A phenylalanine on a loop is the landmark of this site on a thioredoxin family protein from Eubacteriales. Beside it runs a short helical stretch rich in alanine and valine. The binder is a 67-residue miniprotein with three helices.

Target sequence: MQTERKQTDLPDDNGVIRMISERQADDLITAHPLLICFFTAPGCSVCHAVKPRLIELAKRHGSPLLLVSVAEHVAFSAQRLVFTVPTVLILNNGREISRESRFISFDQLERTMTSVTANSFE

Starting binder: SDLLRRILAIALRFFEEYSREVDDEELLRKSRRVRDAAIEIGRGAPPEDQRAYYRFAREIDRLARER

A model of the two together, with the target as the first chain:
């Protein structure tokens, strides 16, 4: 009967990190050359459909996935000019290199991730 | 809707601070991108939200022009 309490601030088994504070998010942005930020809100059915595909994308490219509830992190979202959900940002060394909103193009996200990853190893 | 208006108001304050830290060329480029994004999102938004997006886009333009 060994159980560990699930902590909401730890990465889940899929490498998804829920944002709990701006400091935590800033630390992730600094620590990871490549970071996918996924902005959601309660009741967003499209977000629910997008999330599993983002998890697969992040795993293929070795990137963490930061999940941001816009309602809980209004200032963080507004500062990054996120006005609608779903919104997906790809950050490279803290700089936004890709943005998809409402109707997420996974083909574009894949091309961006592949380009950044290939350039880093070639 | 209330969440949207709060987000847009905060974003405008951050953009105003940003506008004080960058040169005219960067301000013009960024303001055009932000304005165009807000208009595009507003076009696809429910009617009750469209006015908020278009007002935000107008304010971004005003901040860039009045500097």
């Amino acid at each position: 009967m060994q159980t560990e309490r699930k902590q909401t601030d730890l990465p889940d088994d899929n490498g998804v990190i829920r944002m709990i504070s701006e400091r935590q998010a800033d630390d992730l942005i600094t620590a990871h050359p490549l970071l996918i930020c996924f902005f959601t809100a309660p009741g967003c059915s499209v977000c629910h459909a997008v999330k599993p595909r983002l998890i697969e994308l992040a795993k293929r490219h070795g990137s963490p996935l930061l999940l941001v509830s816009v309602a809980e992190h209004v200032a963080f979202s507004a500062q990054r000019l996120v006005f609608t959900v779903p919104t997906v940002l790809i950050l490279n060394n803290g700089r936004e290199i890709s943005r998809e909103s409402r109707f997420i193009s996974f083909d574009q996200l894949e091309r961006t991730m592949t380009s950044v990853t290939a350039n880093s190893f070639e | 809707s209330d969440l949207l208006r709060r987000i847009l108001a905060i974003a405008l304050r951050f953009f105003e601070e940003y506008s004080r830290e960058v040169d005219d060329e960067e301000l013009l480029r960024k303001s055009r991108r932000v304005r165009d994004a807000a208009i595009e999102i507003g076009r696809g938004a429910p009617p009750e939200d469209q006015r908020a997006y278009y007002r935000f886009a107008r304010e971004i333009d005003r901040l860039a022009r009045e500097r």

At the start, all three binder helices meet that phenylalanine, the target's F83, and helix 1 also lies along the target's V70, V74, A75 and A78. Every structure and effect here is computed, and none has been measured. Each variant changes the binder and is compared with the baseline, the best design so far.

## Positions 7 and 10

Would I to A at position 7, with I to E at position 10, give a stronger or weaker binder? Weaker, the model predicts. In the baseline, I7 rests against the target's V70, A78 and F83, and I10 covers V74, A75 and A78. The variant cannot be placed reliably. Removing bulk and adding charge could each spoil this nonpolar patch.

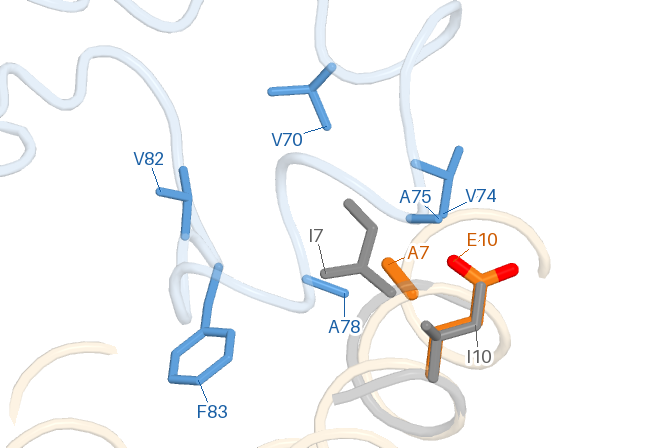
I to A at position 7 and I to E at position 10, overlaid on the baseline pose near V74, A78 and F83, with old side chains gray, new ones orange and target residues blue. Each close-up shows one of several predicted models, with close polar atoms joined by dashes; a bond that most other predictions lack is treated as absent in the text.

## Positions 7 and 34

Is I to K at position 7, with V to Y at position 34, likely to harm binding? Yes, it is predicted to. Both original residues touch the target's F83, and no dependable pose emerges without them. Lysine may bury a charge, or tyrosine may crowd the ring.

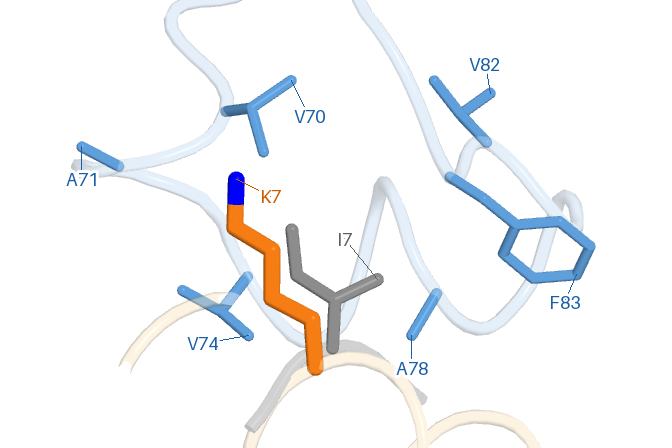
I to K at position 7, overlaid on the baseline pose near V70, A78 and F83.

## Position 11

Does A to E at position 11 improve binding, or is it a liability? It is a predicted liability. The small A11 tucks against the target's A78 and F83, and this change alone leaves the docking uncertain. Glutamate is probably too large and too charged for the space.

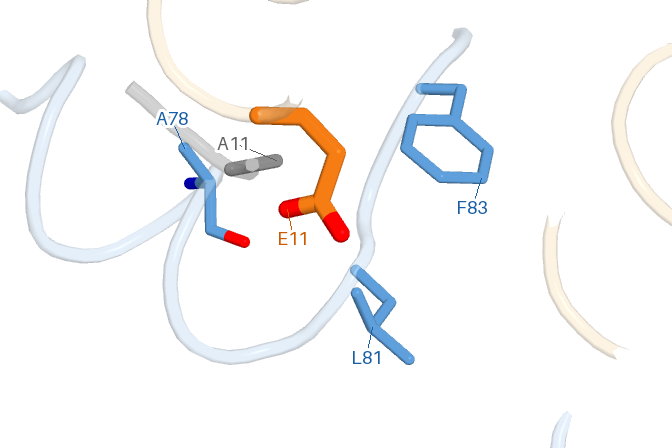
A to E at position 11, beside A78, L81 and F83.

## Positions 7 and 14

Consider I to V at position 7 and F to H at position 14. Do they raise, lower or preserve binding? They roughly preserve it in the model, and the baseline stays. V7 meets the target's V74 and A78, giving up V70 and F83, while H14 keeps Q79 but loses A75. Retaining a branched side chain and a ring may be enough.

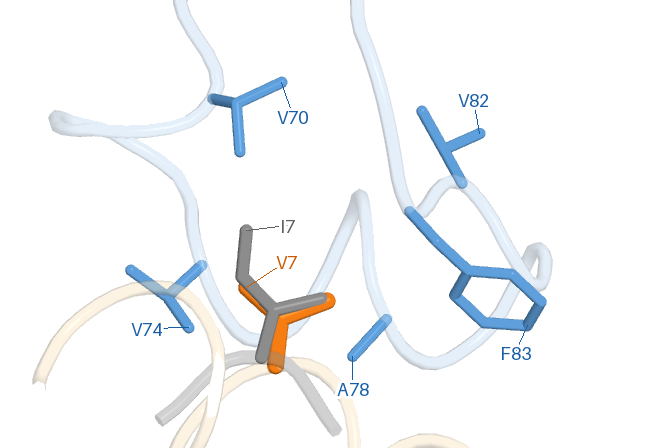
I to V at position 7, near V70, V74, A78 and F83.

## Positions 3 and 11

How does L to F at position 3, with A to E at position 11, compare with the baseline? Its predicted affinity falls short. L3 lies against the target's A71 in the baseline, but the variant has no trustworthy pose. Glutamate at 11 is harmful alone, so this says little about F3.

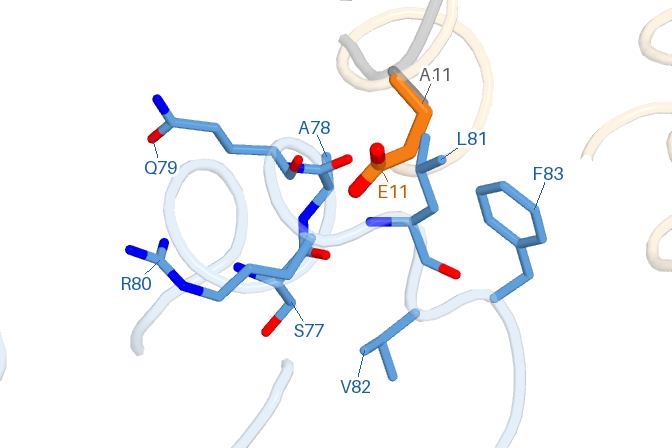
A to E at position 11, overlaid on the baseline pose near A78, L81 and F83.

## Positions 40 and 41

Would E to K at position 40, with I to M at position 41, make binding stronger or weaker? Weaker, by prediction. E40 grazes the target's R102, and I41 sits against F83 and T84. The variant's placement is uncertain. Lysine may repel the arginine, and flexible methionine may fit less snugly than isoleucine.

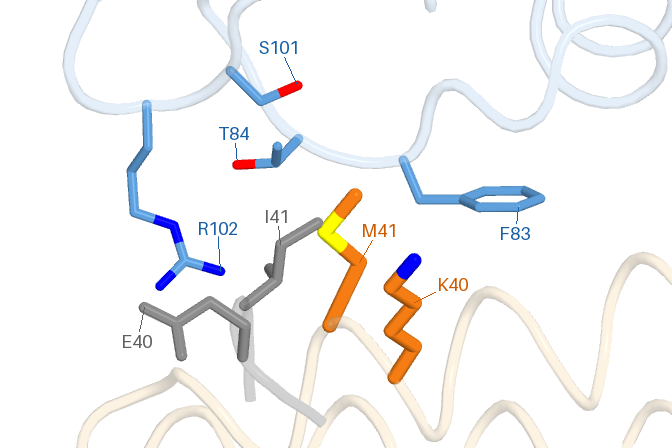
E to K at position 40 and I to M at position 41, near F83, T84 and R102.

## Position 3

Is L to Y at position 3 likely to be harmful? No, it is predicted to help, and it becomes the baseline. Where leucine meets only the target's A71, tyrosine also reaches A41 and V70. The binder's F14 gains contact with A78 too. The broad ring probably covers surface that leucine leaves open.

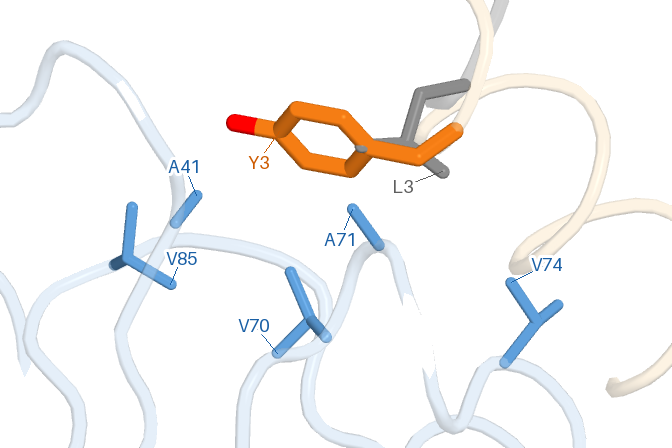
L to Y at position 3, beside A41, V70 and A71.

## Positions 14 and 53

Are F to V at position 14 and Y to R at position 53 an improvement or a liability? A liability, the model says. In the baseline, F14 lies on the target's A78 and Q79, and Y53 hydrogen-bonds to the backbone of F83. The variant finds no reliable pose, and the loss of either ring could be responsible.

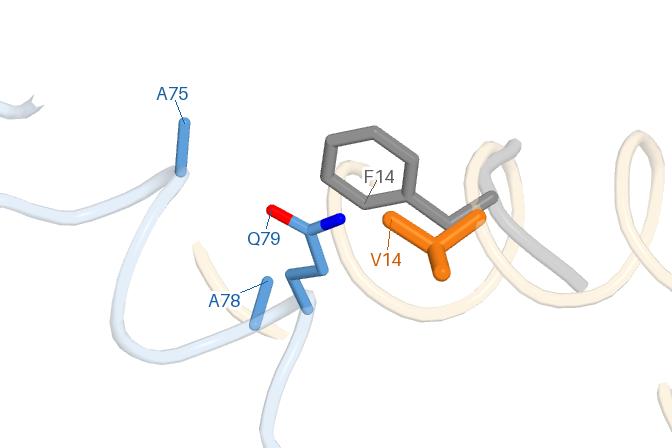
F to V at position 14, overlaid on the baseline pose near A75, A78 and Q79.

## Positions 10 and 34

Take I to A at position 10 and V to A at position 34. Does binding rise, fall or hold? Predicted binding rises, and both changes carry forward. A10 only brushes the target's V74 and A78, where isoleucine rests on A75 and A78. A34 settles against L81, which valine hardly reaches. The binder's R33 also meets L81 and forms a salt bridge with the target's E96, though it nears the like-charged R99. Smaller side chains may let the helices seat better.

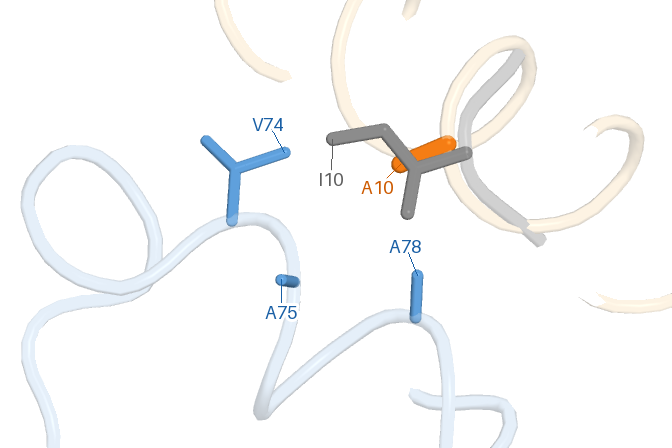
I to A at position 10, facing V74, A75 and A78.

## Positions 14 and 40

How does F to R at position 14, with E to R at position 40, measure up? It falls far short in predicted affinity, with no credible pose. One arginine replaces the ring lying on the target's Q79. The other puts a positive charge near the target's R102, where repulsion is plausible.

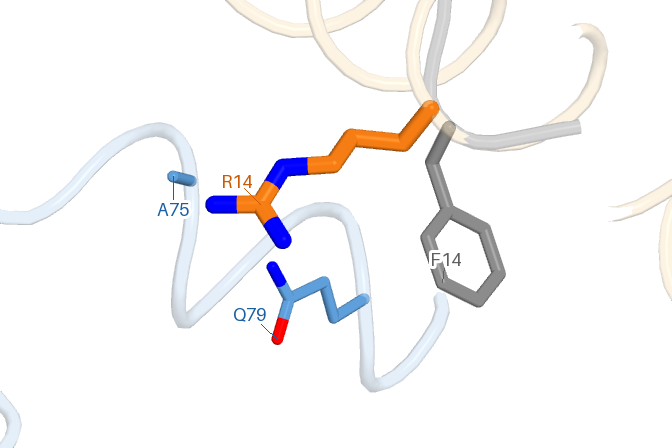
F to R at position 14, overlaid on the baseline pose near A75 and Q79.

## Positions 4 and 6

Would L to Q at position 4, with R to E at position 6, yield a stronger or weaker binder? Stronger, as modelled, and this is the new baseline. L4 only skims the target's F83, whereas Q4 lies against T84 and hydrogen-bonds to it. E6 gives up arginine's contact with V74. Elsewhere, the binder's Y3 trades V70 for C44, A10 meets V74 and F15 meets F83, while I7 leaves V74 and A78. The new hydrogen bond is an appealing explanation, but neither change is tested alone.

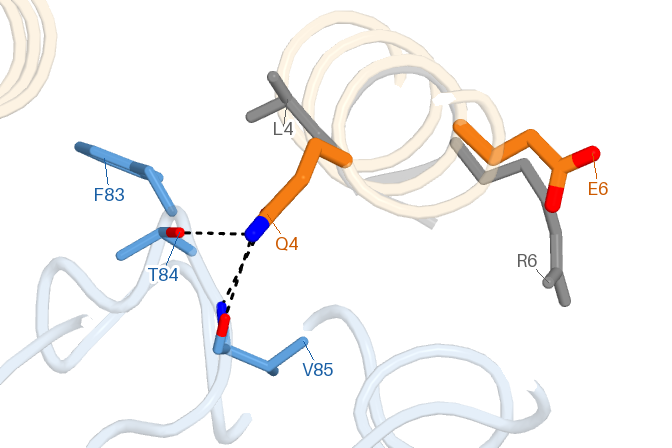
L to Q at position 4 and R to E at position 6, near F83, T84 and V85, with the old binder overlaid on the new pose.

## Positions 8 and 14

Is L to F at position 8, with F to V at position 14, likely to hurt binding? Yes, badly, according to the model. F8 makes fuller contact with the target's F83 than leucine does. But V14 only grazes Q79, where phenylalanine spans A75, A78 and Q79, and the binder's Q4 loses T84. Valine may be too short, or F8 may push helix 1 out of place.

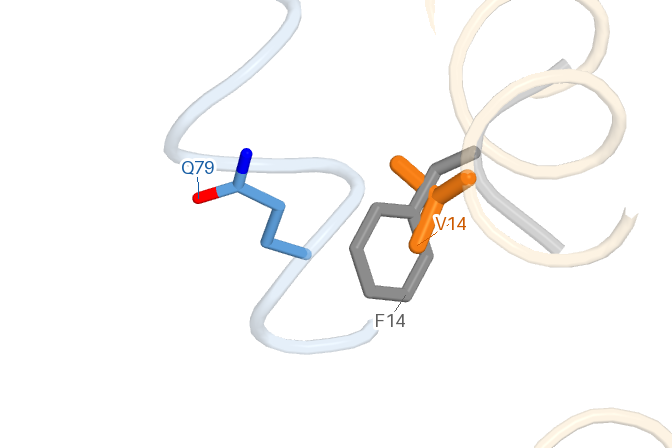
F to V at position 14, beside Q79, with the old binder overlaid on the new pose.

## Positions 33 and 34

Do R to I at position 33 and A to I at position 34 help, or are they a liability? They are a predicted liability. Position 33 still touches the target's L81, and position 34 keeps the F83 contact it has in this baseline. However, the binder's F15 loses F83, and K30 loses its hydrogen bond to the backbone of Q79. Extra bulk at 34 may nudge these neighbours away.

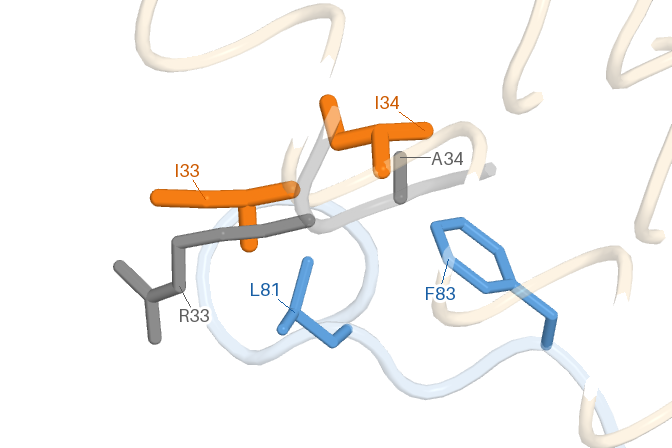
R to I at position 33 and A to I at position 34, beside L81 and F83.

## Positions 33 and 56

Consider R to I at position 33 with F to L at position 56. Is binding raised, lowered or preserved? Lowered, in the prediction. I33 keeps the target's L81, but L56 does not hold F83 as phenylalanine does. The binder shifts, with Y3 leaving C44 and V85, and Q4 losing its bond to T84. The missing ring is a plausible cause, although both variants with I33 do worse.

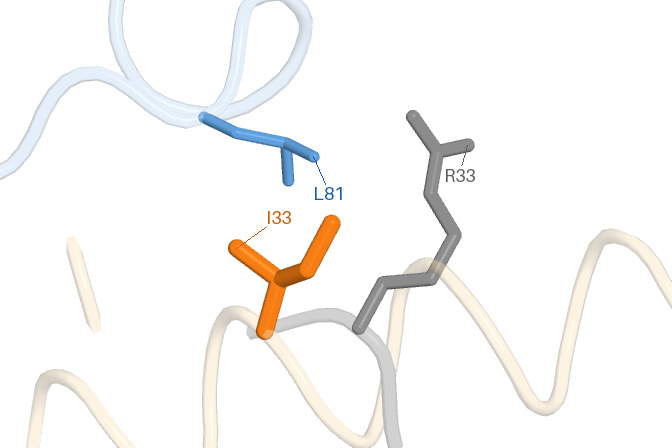
R to I at position 33, beside L81.

## Positions 14 and 56

Where does F to Y at position 14, with F to E at position 56, stand against the baseline? Far below it in predicted affinity. Y14 keeps the target's Q79 but loses A75 and A78, and E56 makes no lasting contact. The binder shifts again, and its Q4 leaves T84. Replacing a ring beside F83 with a charge is probably costly, but the pairing leaves the blame open.

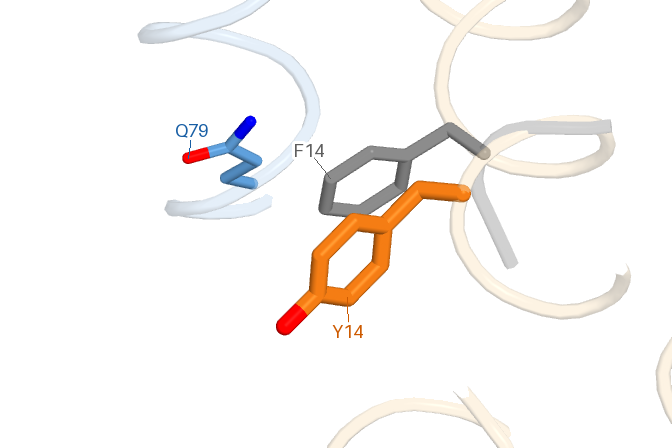
F to Y at position 14, beside Q79, with the old binder overlaid on the new pose.

## Positions 3 and 14

Would Y to F at position 3, with F to I at position 14, bind more strongly or more weakly? Much more weakly, the model predicts. F3 keeps the target's A41 and V85 but swaps G43 and C44 for V70. I14 loses A75, and Q4 again parts from T84. Either the hydroxyl at 3 or the flat ring at 14 may help keep helix 1 aligned.

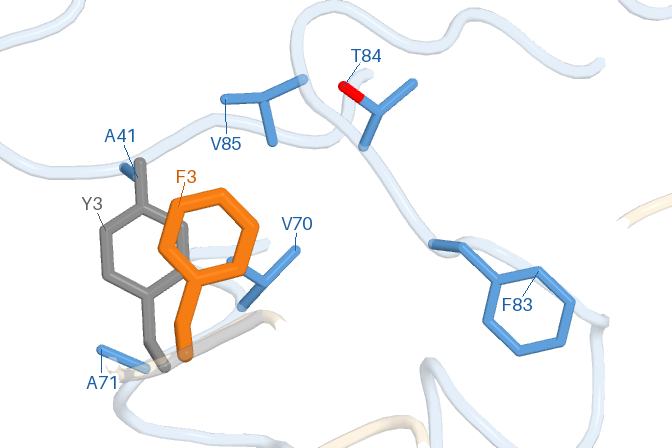
Y to F at position 3, near A41, V70 and V85, with the old binder overlaid on the new pose.

## Position 8

Is L to I at position 8 likely to be harmful? Yes, the predicted loss is large. Both residues make only glancing contact with the target's F83, so direct contacts do not explain it. Elsewhere, the binder's Y3 loses C44, Q4 loosens against T84 and A10 leaves V74. Perhaps isoleucine's branch near the backbone disturbs the binder's own packing.

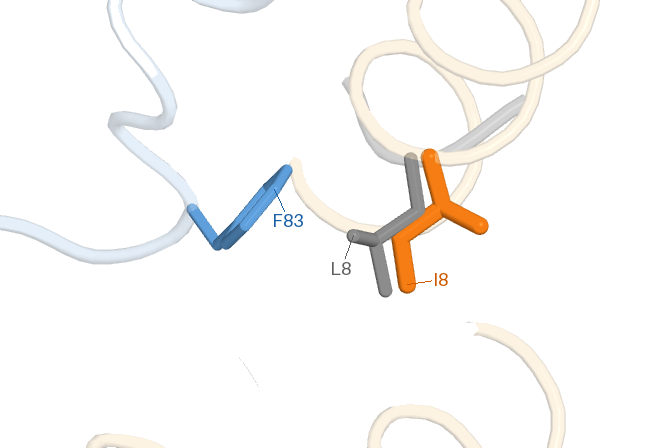
L to I at position 8, near F83, with the old binder overlaid on the new pose.

## Positions 14 and 49

Do F to Y at position 14 and D to E at position 49 improve binding, or are they a liability? They improve predicted binding, and both are kept. Y14 retains the target's A75, A78 and Q79 and adds a hydrogen bond to Q79. Aspartate at 49 has no stable partner, but the longer glutamate forms a salt bridge with the target's R102, while the binder's G44 loses its backbone bond to that arginine. Either change could supply the gain. The result also suggests that the earlier loss with Y14 owes more to E56.

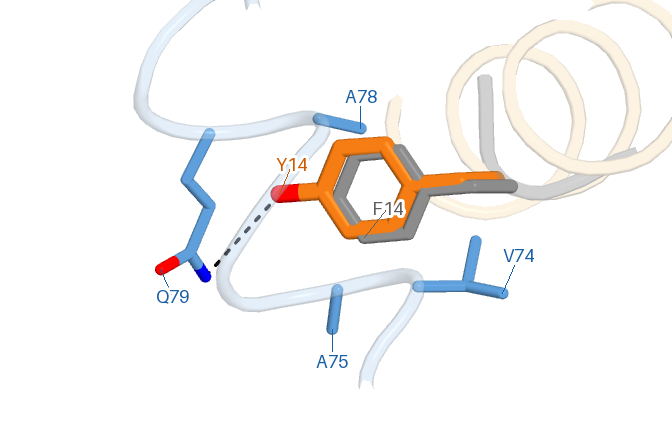
F to Y at position 14, beside A75, A78 and Q79.

## What this target wants

That variant is the best overall, with a confidently modelled interface and far stronger predicted binding than the start. It carries Y3, Q4, E6, A10, Y14, A34 and E49.

Final binder: SDYQREILAAALRYFEEYSREVDDEELLRKSRRARDAAIEIGRGAPPEEQRAYYRFAREIDRLARER

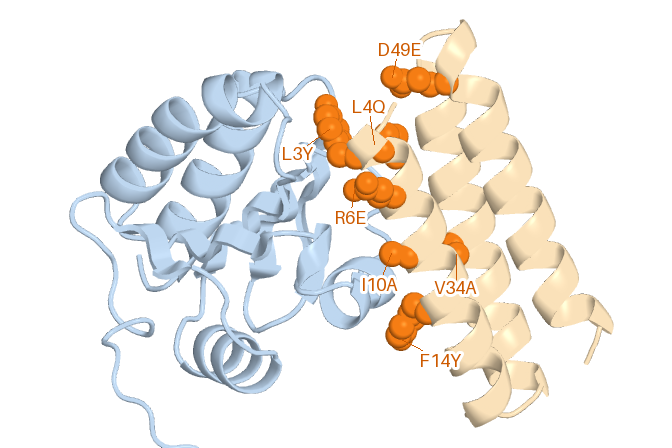
The final complex, with the target pale blue, the binder pale orange and side chains that differ from the start as orange spheres.

The predictions favor a nonpolar cradle for the target's F83, built from the binder's I7, A11, F15, A34, A37, I41 and F56. Alanine suits the close approaches at 10, 11 and 34. Tyrosine at 3 covers the target's loop around A41 and C44, and a ring at 14 lies across A75, A78 and Q79. Polar partners belong around the rim: the binder's Q4 and Y53 at T84, Y14 and K30 at Q79, and E49 at R102.

The clearest things to avoid, each tested alone, are glutamate at 11 and isoleucine in place of L8. Paired changes also argue, less firmly, against charge at 7, 10 or 56, bulk at 34, isoleucine at 33, losing the ring at 14 or 56, and positive charge at 40 near the target's R102.